# Mutations in a minibinder against FlgC

The target is the putative flagellar basal-body rod protein FlgC from Pleomorphomonas.

Target sequence: MSLSSMSSISASGLQAASTRLEAAAANIANASSSGPPPDASGATTAYSPVTVRQSDVRGGGVSARIVNAADPHVASYDPSSPDADAEGMVAVSNVDMAGELVNVMTARISYEASARTMKAANDMLKTTLDAFS

Starting binder sequence: DSSLSEEDKEIMKILKEMKKEIKAVEKDKSLSSLDKTIRIYKILIKYAKKLLKVMEDYDDDDDDPEGQWLANLLRKMMRLFKIKLREAERKKRQ

Here is the predicted structure of the unmutated complex.
């Protein structure tokens, strides 16, 4: 594995970890969102949480992108809500707060691992360049 | 990645303990949905404080802006958890 490939793989890992943190931050920021229960077409103004699809890239590294989560809303009884239907039900964004905390911390661990790999590649390059001076 | 620091190992241990406590609350059929919510936010606050302390205890690099950004995100999460806890406690009194 070349030094250039190590740097490219590490940069993709940093980007993937940042994408996972961005998704978690968006979900956390909107965790209190509610709206009217979904209509017949499934529409509601309640925030729809996101997740990250991550895959390995041929030649090394990873790719990560934000996608919509499955089961984005949960029905909740809240008759005092302005969004409540005649039965007192609202749609609440289905954000798993414990899961988001785990996602943040594991993304941090992945970020630190990628940063260490990038540092090792840079240290090896510096040693090589110093040997030529 | 198999190169876990001692900090990372401690973080993973804390997350495992947190998941255990949350699972126990979720399985407790004697608790209402609102009582489960209150207990889960208390657990989240407790473990967010532990995670933040681990990050502070192992942080010897004051020039790590990525580490500071992540710690700030965790502090924002903890503030949100406290807000959600207060909201749930208010609903319980009604």
């Amino acid at each position: 594995m070349s030094l250039s490939s190590m740097s490219s793989i590490s940069a993709s890992g940093l980007q993937a970890a940042s994408t996972r943190l961005e998704a978690a931050a968006a979900n956390i920021a909107n965790a209190s969102s509610s709206g009217p229960p979904p209509d017949a077409s499934g529409a509601t103004t309640a925030y729809s949480p996101v997740t990250v699809r991550q895959s390995d890239v041929r030649g090394g590294g990873v790719s990560a992108r934000i996608v919509n989560a499955a089961d984005p809303h949960v029905a909740s009884y809240d008759p005092s809500s302005p969004d409540a239907d005649a039965e007192g039900m609202v749609a609440v964004s289905n954000v798993d707060m414990a899961g988001e905390l785990v996602n943040v911390m594991t993304a941090r661990i992945s970020y630190e691992a990628s940063a260490r790999t990038m540092k090792a590649a840079n240290d090896m390059l510096k040693t090589t360049l110093d040997a030529f001076s | 990645d198999s190169s876990l620091s001692e900090e990372d190992k401690e973080i993973m241990k804390i997350l495992k303990e947190m998941k255990k406590e949350i699972k126990a609350v979720e399985k407790d059929k004697s608790l209402s949905s609102l009582d489960k919510t209150i207990r889960i936010y208390k657990i989240l606050i407790k473990y967010a404080k532990k995670l933040l302390k681990v990050m502070e205890d192992y942080d010897d690099d004051d020039d790590d802006p990525e580490g500071q950004w992540l710690a700030n995100l965790l502090r924002k999460m903890m503030r949100l958890f406290k807000i959600k806890l207060r909201e749930a406690e208010r609903k319980k009194r009604q």

All structures and outcomes below are computed predictions, plausible but untested by experiment.

## Asp1Leu + Asp8Asn + Leu74Val

Binder Asp1 has no steady contact, Asp8 forms a salt bridge with target Arg108 and rests on Ile109, and Leu74 grazes target Leu101 and Met105. In silico, the mutant's affinity is on par with that of the starting design, which is retained. Asn8 trades the salt bridge for a hydrogen bond to target Glu112, suggesting that the bridge is replaceable.

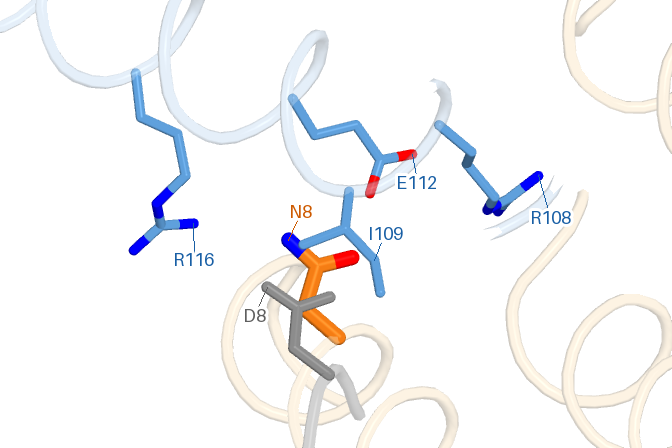
Asp8Asn near target Arg108, Ile109 and Glu112, with the old side chain gray, the new one orange and target residues blue. Dashes in these pictures mark polar contacts in a single prediction; the text follows the consensus of the predictions, so the two can differ.

## Leu4Phe + Met77Tyr

Binder Leu4, in a loop, brushes target Ile109, while Met77 in helix 3 lies against target Ile28, Glu100 and Leu101. With these mutations, the binder is predicted to bind worse, so neither is kept. Phe4 settles on target Ile109, but Tyr77 exchanges target Leu101 for Val104. A rigid, polar-tipped ring may fit less well than flexible methionine.

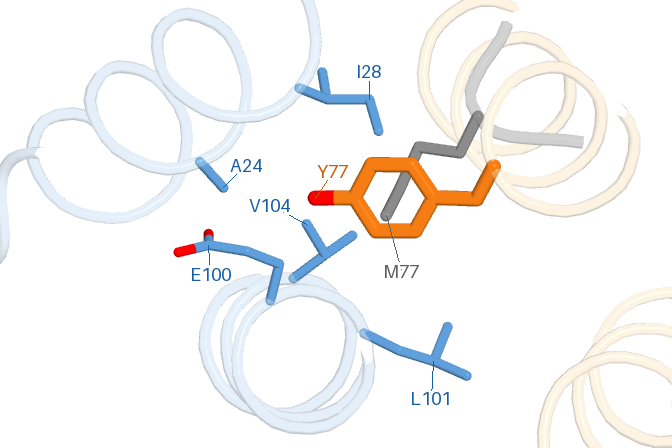
Met77Tyr among target Ile28, Glu100, Leu101 and Val104.

## Met12Gln + Asp64Ala + Lys84Tyr

Binder Met12 contacts target Ile109, Asp64 has no lasting partner, and Lys84 skims target Ala31 and Ser32. The mutant complex is expected to form about as readily, leaving the starting design in place. Gln12 still meets target Ile109, and Tyr84 hydrogen-bonds to the backbone of target Ser32, a peripheral contact that brings no evident net gain.

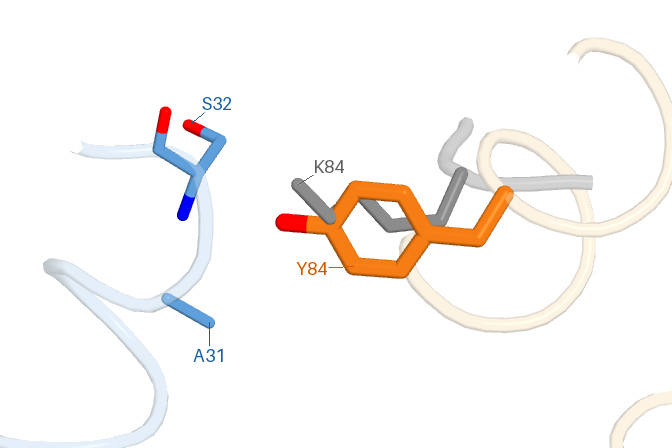
Lys84Tyr beside target Ala31 and Ser32.

## Leu44Tyr + Leu51Ala + Phe81Thr

Binder Leu44 covers target Met97 and Ala98, Leu51 meets target Leu101 and Met105, and Phe81 leans on target Met97. In the model, this combination seems to hurt binding badly, and it is discarded. Tyr44 additionally reaches target Leu101, but Ala51 and Thr81 scarcely reach the target at all. Thinning the hydrophobic surface in two places is a plausible cause.

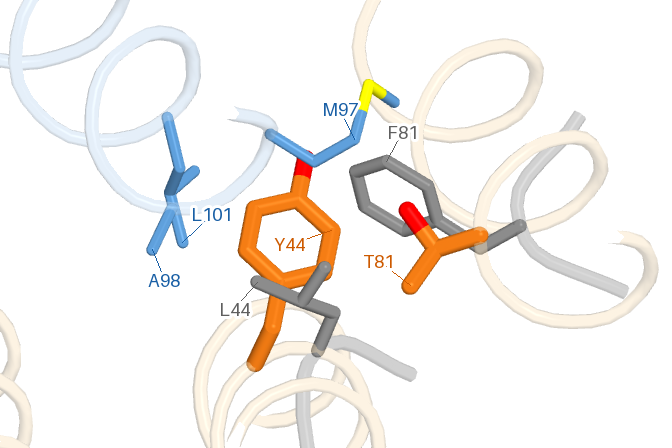
Leu44Tyr and Phe81Thr around target Met97, Ala98 and Leu101.

## Ser5Ala + Leu74Val + Met77Leu

Binder Ser5 has no steady contact, Leu74 grazes target Leu101 and Met105, and Met77 touches target Ile28, Glu100 and Leu101. Computed affinity is essentially unchanged, and the mutations are not adopted. Leu77 keeps methionine's partners and adds target Met97, while Val74 meets target Leu101, although binder Ser3 loses its hydrogen bond to target Arg116. Position 77 appears to accept another aliphatic side chain.

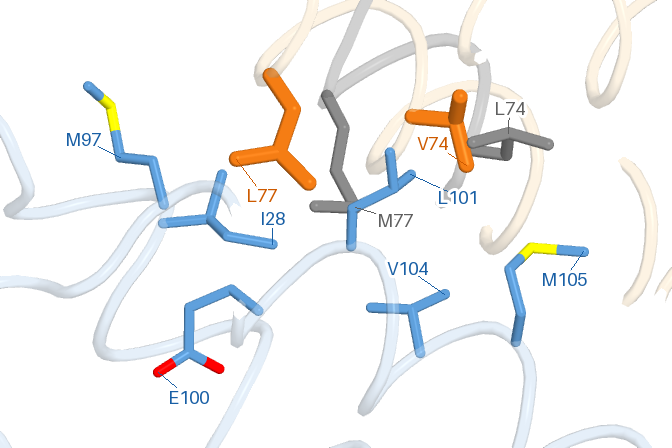
Met77Leu and Leu74Val near target Ile28, Met97, Glu100 and Leu101.

## Lys19Ile + Leu44Pro + Phe81Val

Binder Lys19 lies on target Val102, Leu44 on target Met97 and Ala98, and Phe81 on target Met97. If all three are replaced, the binder is predicted to bind equally well, so the starting design stands. Ile19 and Val81 preserve their contacts, while Pro44 keeps only target Ala98. New packing by binder Met18, Leu73 and Leu74 may compensate.

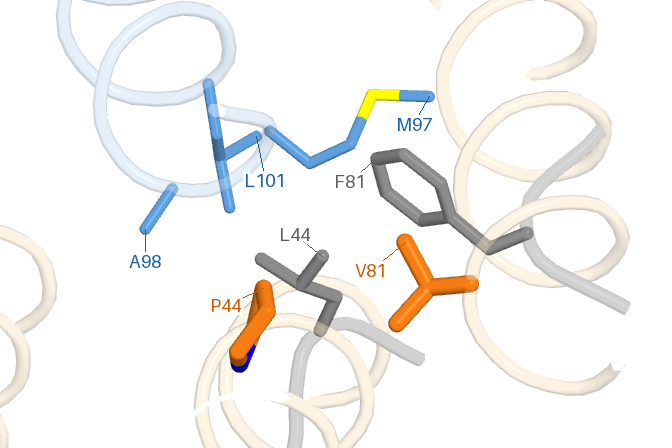
Leu44Pro and Phe81Val beside target Met97, Ala98 and Leu101.

## Asp8Ala + Leu15Glu

In helix 1, binder Asp8 pairs with target Arg108 and touches Ile109, while Leu15 sits on target Val102 and Met105. The complex is expected to form more readily, and this mutant becomes the best design so far. Ala8 retains only target Ile109, and Glu15 only Met105. Binder Ile11 and Ile14, however, gain contacts with target Arg108 and Met105, respectively. The helix may seat better, though neither mutation can be credited alone.

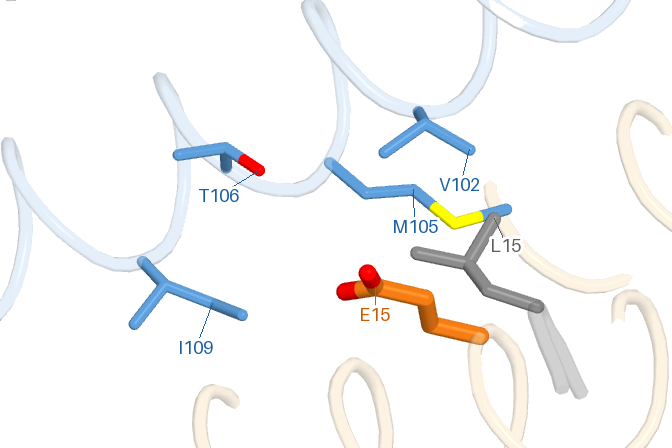
Leu15Glu near target Val102, Met105, Thr106 and Ile109.

## Leu4Phe + Met18Phe + Met55Leu

Binder Leu4 now brushes target Arg116, Met18 rests on target Leu101 and Met105, and Met55 just reaches target Arg108. Modelling suggests that these mutations help binding, and all are carried forward. Phe18 spans target Ala98, Leu101, Val102 and Met105, a nonpolar patch that probably suits a broad ring. Phe4 meets target Ile109 and Ala113, Leu55 leans on target Arg108, and binder Glu66 gains a salt bridge to that arginine. Any of these could contribute.

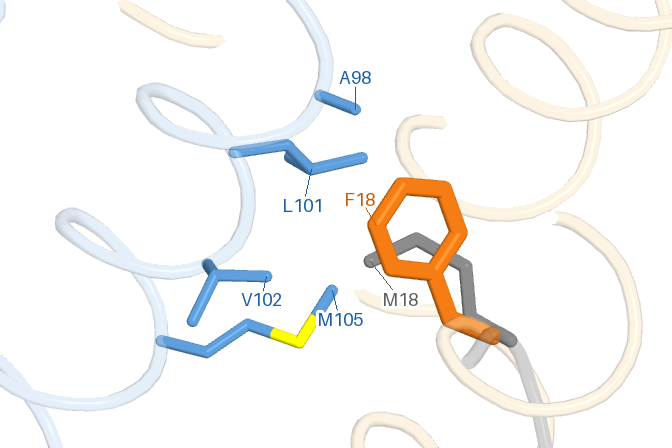
Met18Phe against target Ala98, Leu101, Val102 and Met105.

## Glu15Leu + Glu66Val + Met77Tyr

Binder Glu15 touches target Met105, Glu66 contacts target Leu21 and Tyr111 and pairs with Arg108, and Met77 meets target Ile28, Glu100, Leu101 and Val104. In silico, affinity declines relative to the best design so far, which is retained. Leu15 regains target Val102, but Val66 loses the salt bridge. Tyr77 hydrogen-bonds to the backbone of target Ala24 and keeps only Ile28 of its former partners, again suggesting a poor fit.

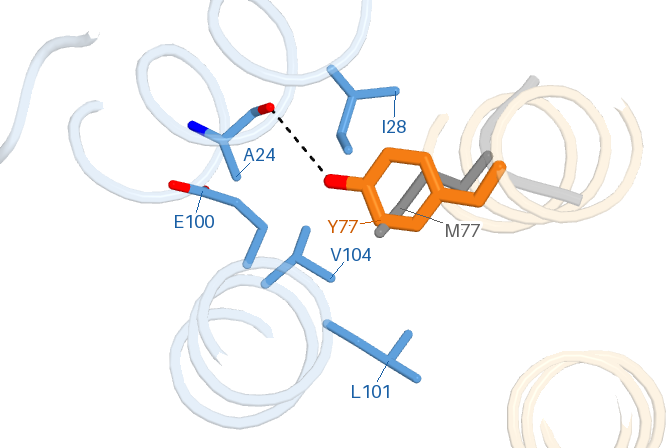
Met77Tyr near target Ala24, Ile28, Glu100, Leu101 and Val104.

## Ser5Ala + Leu55Tyr + Leu73Met

Binder Ser5, Leu55 and Leu73 rest on target Arg116, Arg108 and Ala25, respectively. Once they are mutated, the binder is predicted to bind far worse, and the mutant is rejected. No reliable pose emerges, so its contacts are unknown. Ser5Ala was tolerated in an earlier combination, which tentatively points to a poor fit at position 55 or 73.

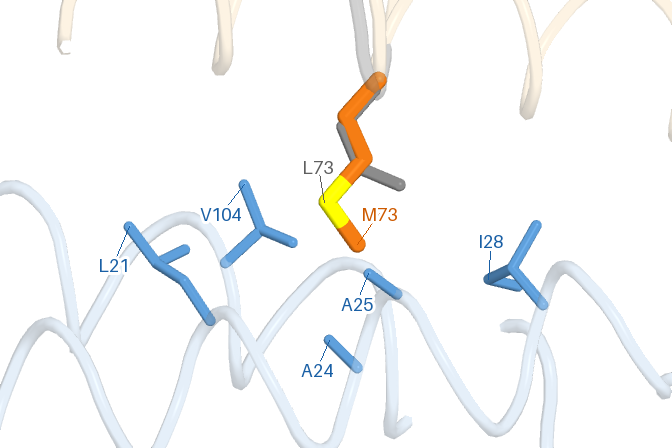
Leu73Met laid onto the earlier design's pose, near target Leu21, Ala25 and Ile28.

## Ala8Glu + Ala48Lys

Binder Ala8 sits against target Ile109, and Ala48 in helix 2 grazes target Leu101. With both mutations, the complex is expected to form much less readily, so they are dropped. The model cannot place the binder with confidence. Glu8 might be repelled by target Glu112, or Lys48 might force a charge against hydrophobic surface.

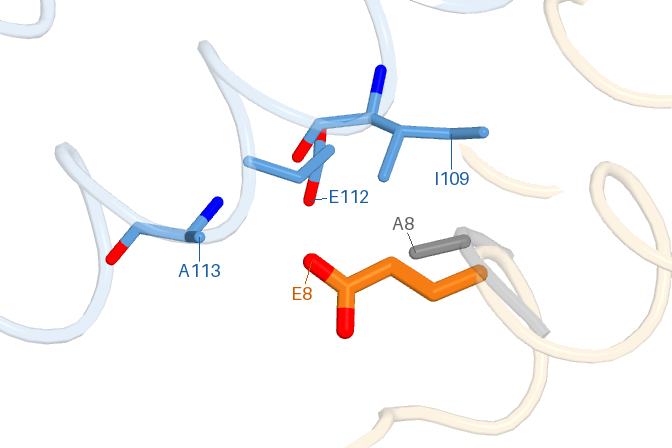
Ala8Glu laid onto the earlier design's pose, beside target Ile109, Glu112 and Ala113.

## Ala8Ile + Ala48Glu + Leu73Met

Binder Ala8 contacts target Ile109, Ala48 lightly touches target Leu101, and Leu73 covers target Ala25. This set appears to hurt predicted binding severely and is not kept. Again there is no trustworthy pose. Charges of both signs at position 48 now accompany large losses, consistent with a need for a small nonpolar residue, but Ile8 or Met73 could also be responsible.

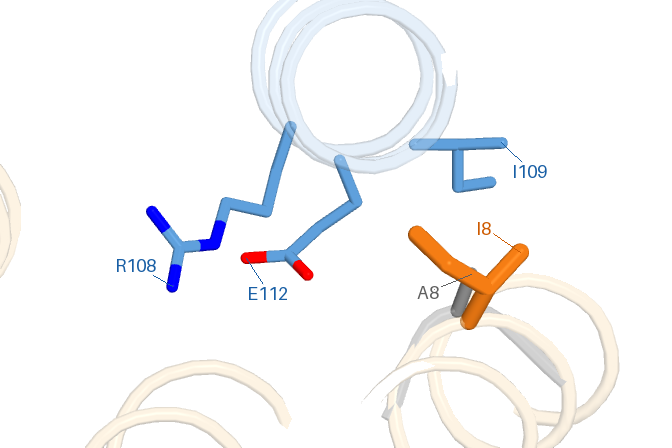
Ala8Ile laid onto the earlier design's pose, near target Arg108, Ile109 and Glu112.

## Ala8Met + Tyr47Phe

Binder Ala8 lies on target Ile109, and Tyr47 skims target Leu101. The mutant's computed affinity falls far below that of the best design so far, which stands. Phe47 remains marginal, while Met8 spreads over target Arg108, Ile109 and Glu112. Nearby, binder Ser3 loses its hydrogen bond to target Arg116, and Phe4 leaves target Ile109. The longer side chain may displace the binder's amino terminus.

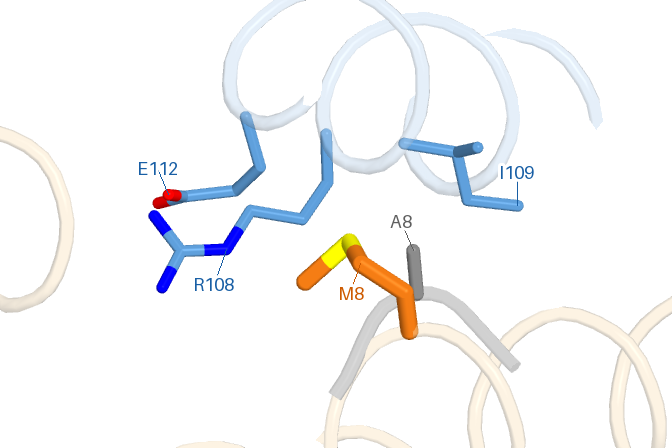
Ala8Met against target Arg108, Ile109 and Glu112.

## Phe4Gln + Glu7Val + Phe18Asp

Binder Phe4 contacts target Ile109 and Ala113, Glu7 pairs with target Arg108 close to the like-charged Glu112, and Phe18 covers target Ala98, Leu101, Val102 and Met105. If these mutations are made, binding is predicted to be far weaker, so none is adopted. No dependable pose is found. Burying Asp18 on a nonpolar patch would probably be costly, as might losing the salt bridge.

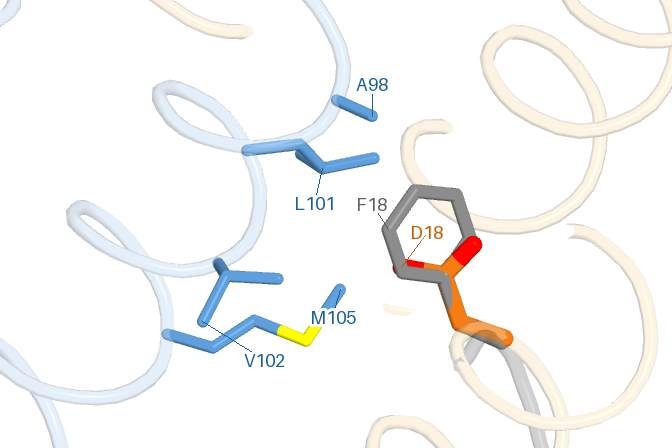
Phe18Asp laid onto the earlier design's pose, facing target Ala98, Leu101, Val102 and Met105.

## Glu7Arg + Phe18Tyr + Tyr41Ile

Binder Glu7 pairs with target Arg108, Phe18 occupies the patch around target Leu101, and Tyr41 rests on target Met97. The mutant complex is expected to form far less readily and is set aside. Its pose is too uncertain to give contacts. Arg7 could repel target Arg108, and the hydroxyl of Tyr18 may lack a partner, but their effects cannot be separated from that of Ile41.

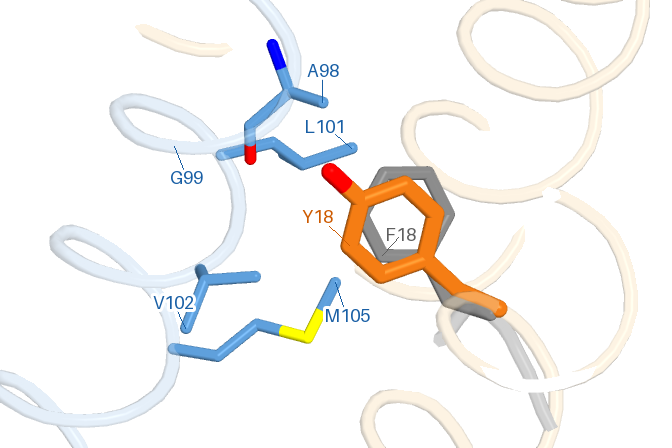
Phe18Tyr laid onto the earlier design's pose, facing target Ala98, Leu101, Val102 and Met105.

## Phe4Leu + Trp69Phe + Glu87Lys

Binder Phe4 touches target Ile109 and Ala113, Trp69 lies on target Leu21 and Ala25, and Glu87 has no steady contact. These mutations seem to help binding in the model, yielding a new best design so far. Phe69 keeps the same partners, Leu4 only grazes the target, and Lys87 stays clear. Binder Leu73 gains target Ile28, perhaps because the smaller ring lets helix 3 settle, but the contacts do not clearly explain the improvement.

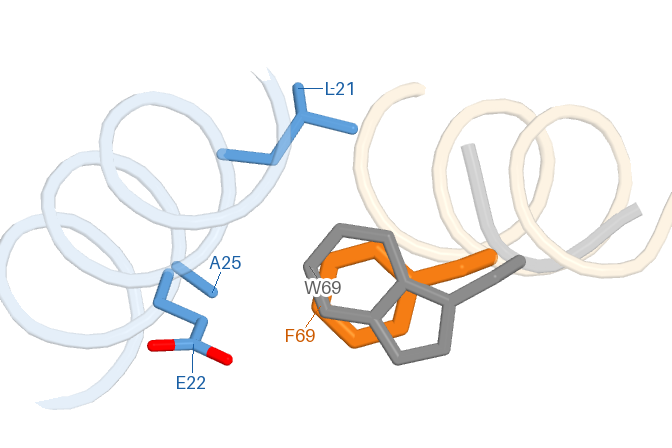
Trp69Phe beside target Leu21, Glu22 and Ala25.

## Glu66Gln + Leu70Ala + Phe81Tyr

Binder Glu66 touches target Leu21 and Tyr111 and pairs with Arg108, Leu70 meets target Leu21, Val104 and Arg108, and Phe81 rests on target Met97. In silico, affinity matches that of the best design so far, which is retained. Gln66 still hydrogen-bonds to target Arg108, and Tyr81 bonds to the backbone of target Met97. Ala70 keeps only target Leu21, but binder Leu74 and Met77 take up target Val104, possibly offsetting the loss.

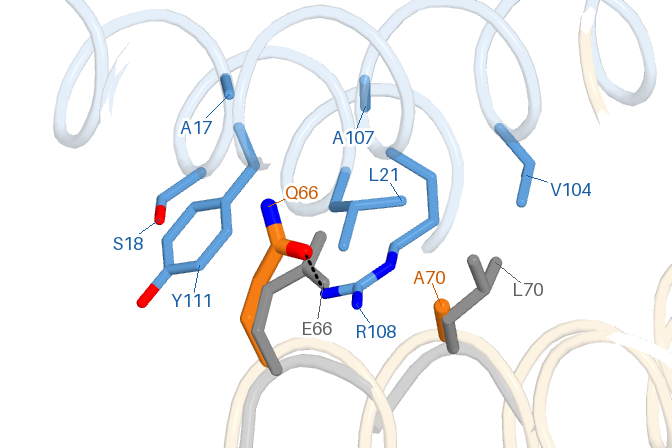
Glu66Gln and Leu70Ala near target Leu21, Val104, Arg108 and Tyr111.

## The final design

The overall best design carries Asp8Ala + Leu15Glu + Met18Phe + Met55Leu + Trp69Phe + Glu87Lys, with position 4 back at leucine. It is predicted to bind far better than the starting design, through a confidently modelled interface.

Final binder sequence: DSSLSEEAKEIMKIEKEFKKEIKAVEKDKSLSSLDKTIRIYKILIKYAKKLLKVLEDYDDDDDDPEGQFLANLLRKMMRLFKIKLRKAERKKRQ

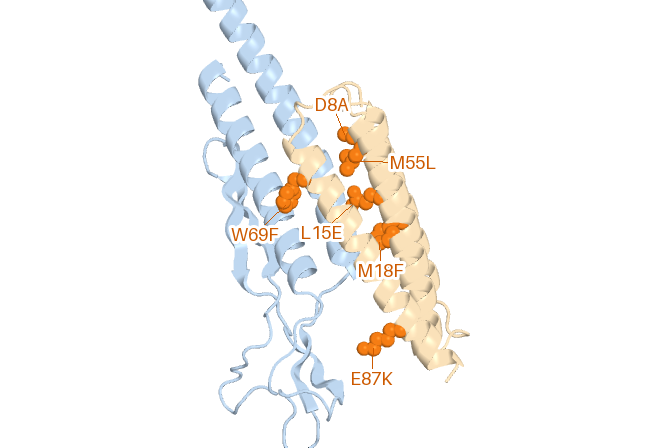
The final complex, with the target pale blue, the binder pale orange and side chains that differ from the start as orange spheres.

## What the target wants from a binder

The predictions favor nonpolar cover along the target helix from Met97 to Ile109, supplied by binder Ile11, Ile14, Phe18, Tyr41, Leu44 and Phe81. Position 18 appears to suit a hydrophobic ring, whereas nearby position 15 accommodates glutamate. In binder helix 3, the model favors phenylalanine at 69, leucine at 73 and methionine or leucine at 77, together covering target Leu21, Ala25, Ile28 and Leu101.

Target Arg108 is the main polar anchor, paired with binder Glu7, Asp64 and Glu66 and flanked by Leu55 and Leu70. Acidic partners suit it, although glutamine appears adequate at 66.

The predictions also favor alanine at binder positions 8 and 48. They argue against long or bulky residues at 8, charges at 48, polar groups at 18, loss of the acid at 7, methionine at 73, tyrosine at 55 or 77, and shrinking 51 and 81 together. Because every mutant combines several mutations, these preferences remain inferences.